User: The target is the tail terminator from Nocardia: MPLPPYPEFDEVMRALLADIAPVVTFESDQIEPPYIYVTRVGGREDGVADNPVIDVEYVAATRAESKQLKTAGQERIRNAGNTAPGGFLIDVAEETSGGQYIPPQNRELRGVTATVRLSYRRPRA

The starting design is a 63-residue minibinder: SNEDLERYYAALLARLMAEYGEADARGASDAELMRLWAQVMDTKMKLGLTYKNMHEERRRANQ

How does it sit?

Advisor: Mostly through its second helix, which lies against the target's strands and neighboring loops. Binder W37 meets target I102 and P103, binder L47 and Y51 cover target V41, and binder K44 and K52 pair with acidic side chains. All structures and binding effects here are computed by a model, not measured.

User: The first candidate changes L to S at position 16 and L to A at position 33. L16 has no stable target contact, and L33 grazes target P103. What happens?

Advisor: The modelled interface improves, making this the parent. A33 still grazes P103, S16 contacts nothing on the target, and binder Y20 and Y51 lose hydrogen bonds to its backbone. These contacts don't explain the gain.

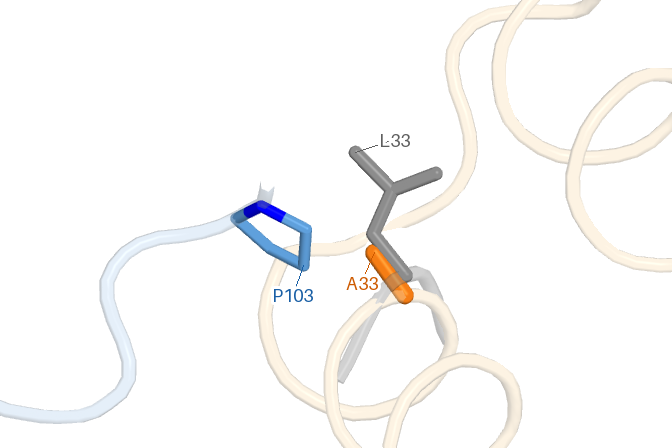
L to A at position 33 beside target P103, with the old side chain gray, the new one orange and the target blue. Each close-up shows one of several predicted models, with close polar atoms joined by dashes; the description keeps to bonds found in a majority of the models.

User: What about A to E at position 31, off the interface, with R to A at position 58, which salt-bridges target E45?

Advisor: The prediction hardly moves, so the parent stays. Neither new residue engages the target, suggesting that bridge is dispensable.

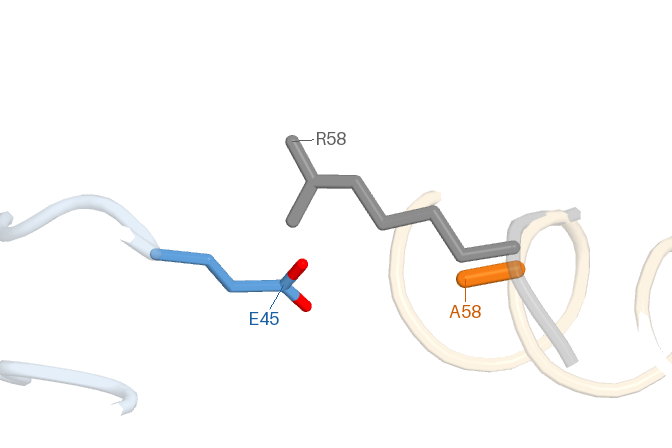
R to A at position 58, with target E45.

User: Next are K to Y at position 44 and G to V at position 48. K44 bridges target D55 and E57; G48 skims target F26, T39 and R40.

Advisor: This candidate comes out far behind in the prediction, with no reliable pose. Lost charge pairing or crowding could be responsible.

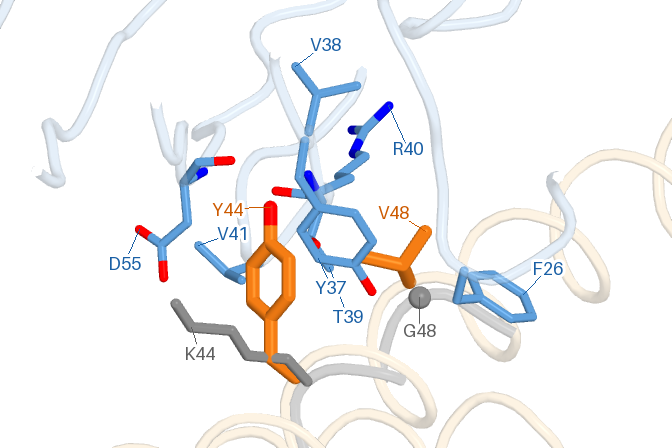
K to Y at position 44 and G to V at position 48, overlaid on the parent's pose near target F26, T39 and D55.

User: And K to F at position 44 alone, facing those same acids?

Advisor: It is expected to hurt badly, and the model cannot settle on a placement. An uncharged ring probably cannot stand in for lysine between two carboxylates.

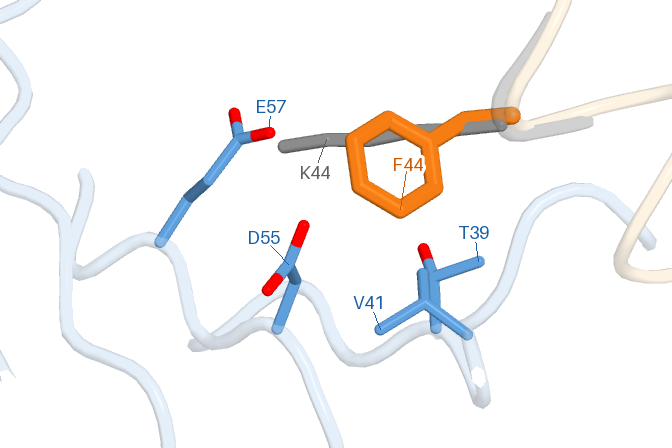
K to F at position 44, overlaid on the parent's pose near target D55 and E57.

User: Binder M45 rests against target F26. How does M to F at position 45 fare?

Advisor: The modelled interface deteriorates. F45 still meets F26, and binder Y51 regains its hydrogen bond to target G42, so the cause is unclear. Flexible methionine may simply fit better.

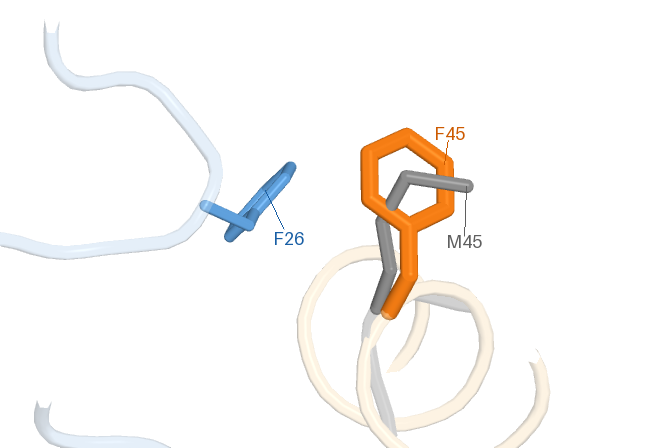
M to F at position 45, against target F26.

User: Now take A to P at position 11, which has no target partner, and R to K at position 59, which touches target P5.

Advisor: Together they are predicted to boost binding greatly, and this becomes the parent. P11 makes no contact and K59 keeps P5. Binder K44 gains packing against target T39, and binder K52 bridges target E8, although binder H55 loses its hydrogen bond to E8 and binder E56 draws near that like charge. The added contacts may help, but neither mutation can be credited alone.

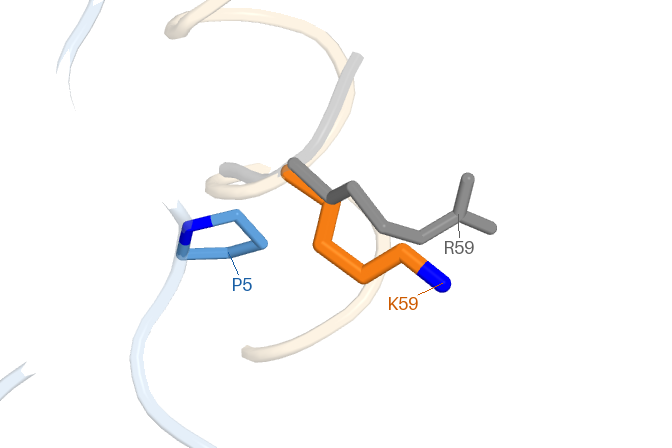
R to K at position 59, beside target P5.

User: With binder E56 near target E8, what does E to R at position 56 do?

Advisor: It finishes about level in the prediction and isn't kept. R56 finds no steady partner, and the repulsion was presumably minor.

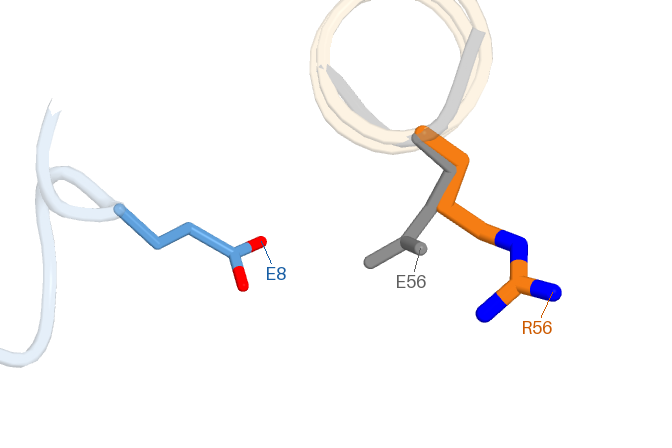
E to R at position 56, near target E8.

User: Consider K to S at position 44 with N to Y at position 62. K44 contacts target T39, D55 and E57, while N62 brushes target P2, L3 and R122.

Advisor: The modelled interface deteriorates sharply. Y62 lies along target P2 through P5, but S44 forms no salt bridges, and the binder loses its packing on target F26 and its bridge to target E27. Those losses probably outweigh the new contact.

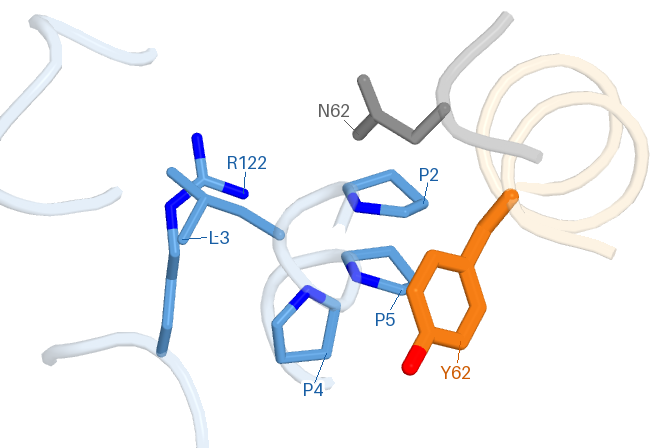
N to Y at position 62, with target P2 through P5 and R122.

User: How about E to D at position 6 and H to K at position 55? E6 bridges target R44, and H55 leans on target E8.

Advisor: The pair is predicted to diminish binding greatly. K55 keeps E8 and bridges target E45, but D6, perhaps too short, loses R44. Binder K44 also loses target T39, and binder K52 its bridge to E8. Either mutation could be responsible.

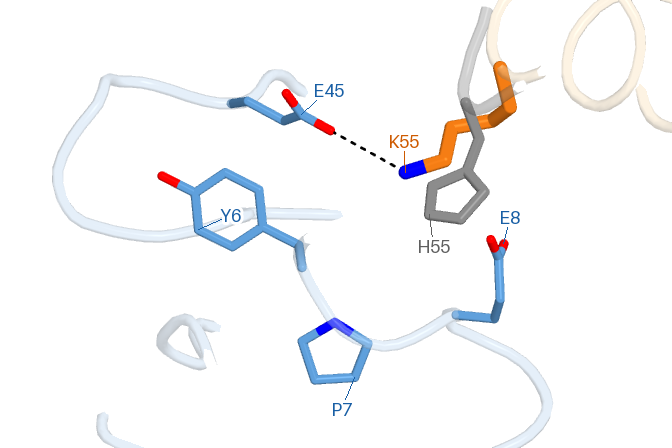
H to K at position 55, with target E8 and E45.

User: Binder L47 covers target V41. What follows from L to G at position 47?

Advisor: It falls far behind in the prediction, without a dependable pose. Glycine removes the hydrophobic side chain and may also loosen the helix.

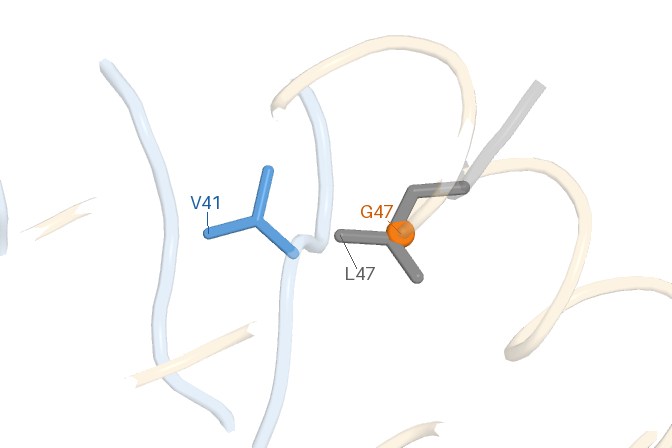
L to G at position 47, beside target V41.

User: And M to K at position 17, where methionine only just reaches target Q100?

Advisor: This is expected to help, and it becomes the parent. K17 bridges target D55, while binder A33 and W37 gain packing against target P103 and E57, respectively. Another positive charge likely suits this acidic patch.

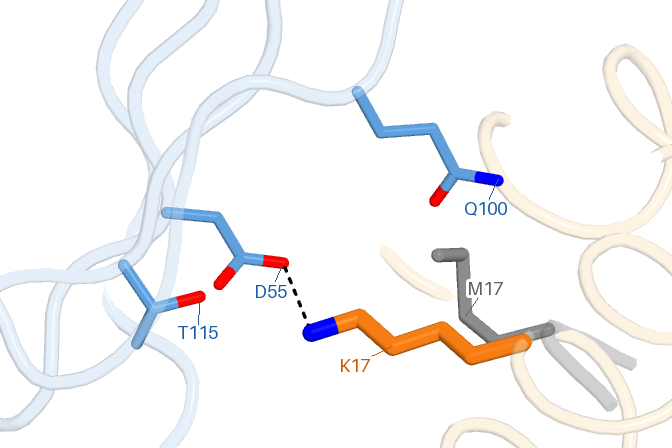
M to K at position 17, with target D55, Q100 and T115.

User: Back at the leucine on target V41, what about L to F at position 47?

Advisor: Predicted binding drops steeply, and no trustworthy placement emerges. Since glycine also fares poorly, the site seems to need leucine's size and shape.

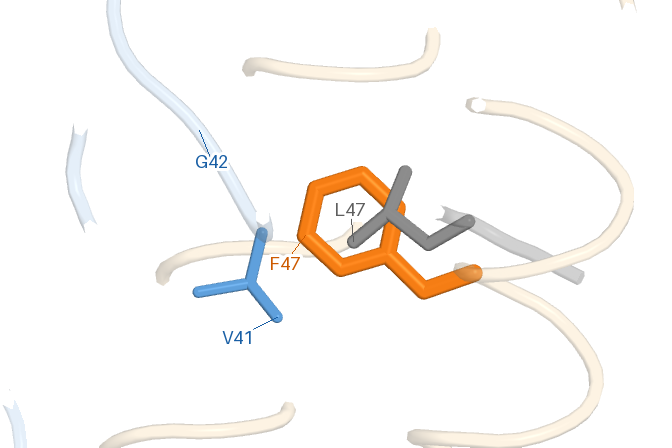
L to F at position 47, near target V41 and G42.

User: Another candidate has M to D at position 34 and R to K at position 58. M34 skims target P103 and P104; R58 bridges target E45, close to target R44.

Advisor: It comes out far behind in the prediction, its pose uncertain. Aspartate beside nonpolar prolines may be costly, though the mutations aren't separated here.

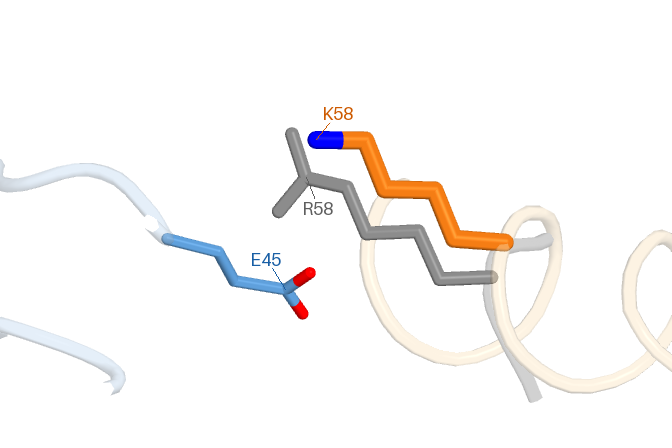
R to K at position 58, overlaid on the parent's pose near target E45.

User: What of K to N at position 44, which bridges target D55 and E57, plus H to M at position 55, which touches target E8?

Advisor: They are expected to hurt severely, and the model finds no convincing arrangement. That fits a need for charge at position 44, though M55 may contribute.

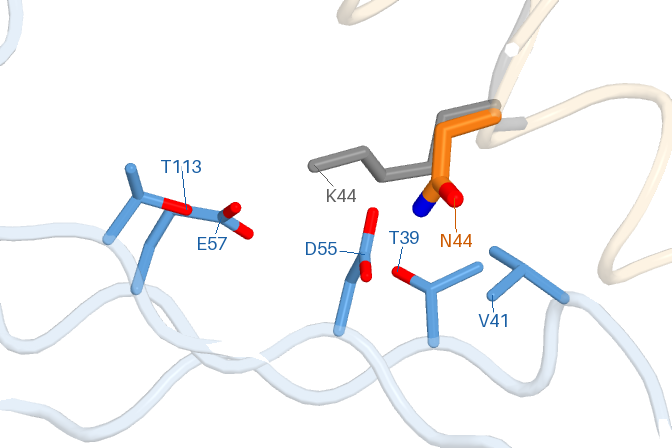
K to N at position 44, overlaid on the parent's pose near target T39, D55 and E57.

User: Binder K52 pairs with target E8 and E27. How does K to G at position 52 do?

Advisor: The modelled interface deteriorates markedly. G52 merely grazes E8, and binder A33, W37 and M45 lose some packing. The lysine's bridges plausibly steady the whole helix on the target.

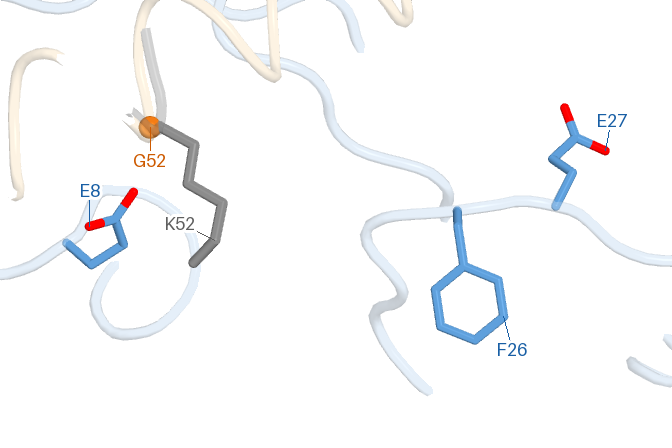
K to G at position 52, with target E8, F26 and E27.

User: And Y to N at position 51, whose ring lies over target R40, V41 and G42?

Advisor: It is predicted to diminish binding substantially. N51 retains only R40, hydrogen-bonding to its backbone. Binder H55 and K59 gain polar contacts with target E8, while binder K52 and R58 lose bridges to target E8 and E45, respectively. The new bonds apparently cannot replace the ring's broad coverage.

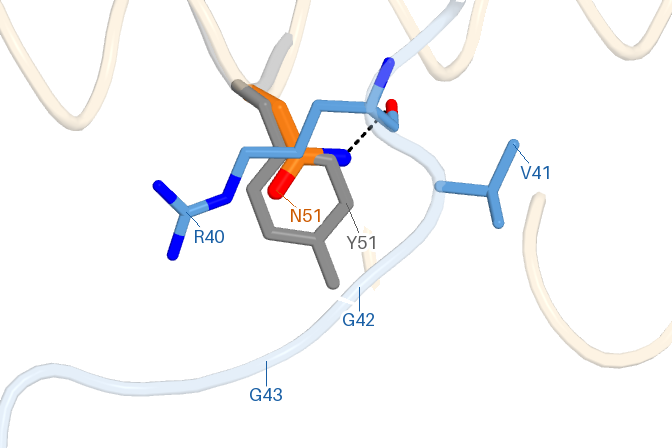
Y to N at position 51, over target R40 through G43.

User: Binder L49 sits against target F26. What about L to M at position 49?

Advisor: The modelled interface is essentially unchanged, so the parent stays. M49 keeps F26, binder K52 gains packing on target E8, and binder W37 loses target E57. Either hydrophobic chain seems adequate.

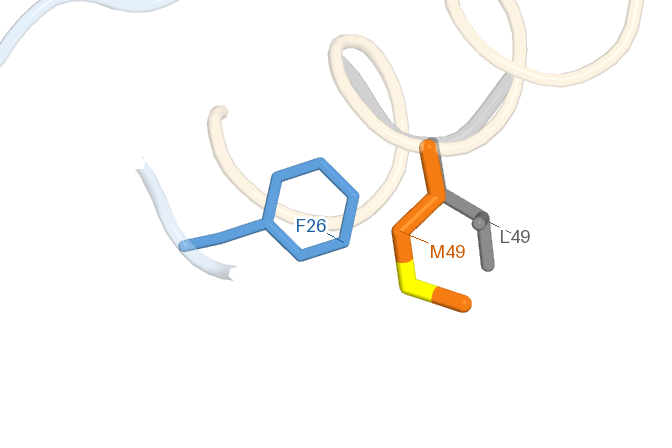
L to M at position 49, against target F26.

User: Take K to M at position 17 with H to R at position 55. K17 bridges target D55, and H55 touches target E8.

Advisor: This candidate comes out behind in the prediction. R55 bridges E8 and hydrogen-bonds to the backbone of target Y6, but M17 only brushes target Q100. Binder W37, K52 and K59 also lose contacts. Giving up the D55 bridge likely contributes, consistent with the earlier single mutation at position 17.

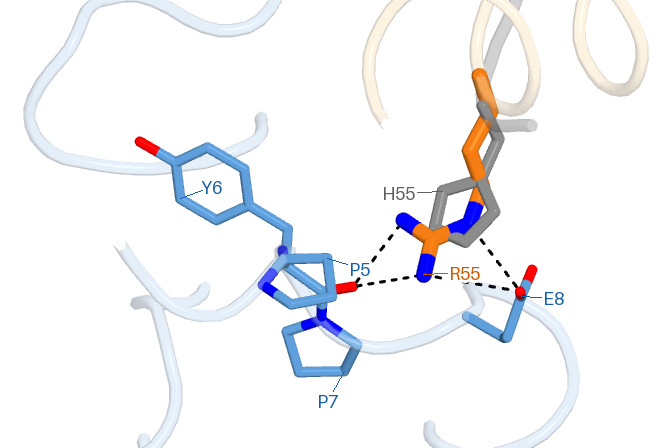
H to R at position 55, with target P5 through E8.

User: Which design leads overall, and what does this target want?

Advisor: The leader, far ahead of the start in the prediction and confidently placed, is: SNEDLERYYAPLLARSKAEYGEADARGASDAEAMRLWAQVMDTKMKLGLTYKNMHEERKRANQ

It carries A to P at position 11, L to S at position 16, M to K at position 17, L to A at position 33 and R to K at position 59.

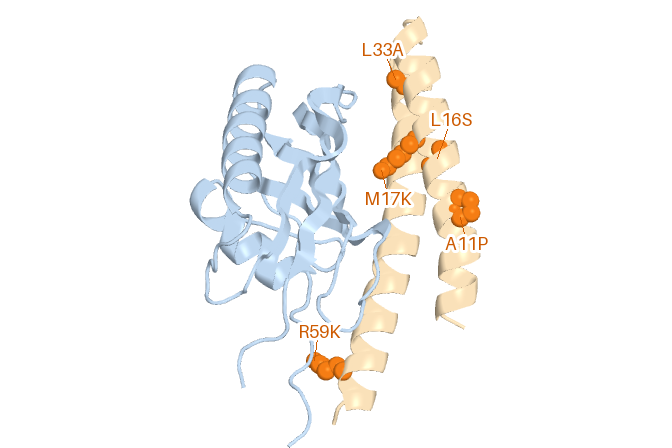
The final complex, with the target pale blue, the binder pale orange and side chains differing from the start as orange spheres.

The predictions favor lysines facing the target's acids: binder K44 at D55 and E57, binder K17 at D55, and binder K52 at E8 and E27. They also favor fitted packing, with leucine at binder position 47 on target V41 and tyrosine at 51 across target R40 to G42. Against target F26, methionine suits position 45, and leucine or methionine suits 49. Binder W37 packs broadly around target I102 and P103, though it is never varied.

They argue against neutral residues at position 44, glycine at 47 or 52, phenylalanine at 45 or 47, and a small polar residue at 51.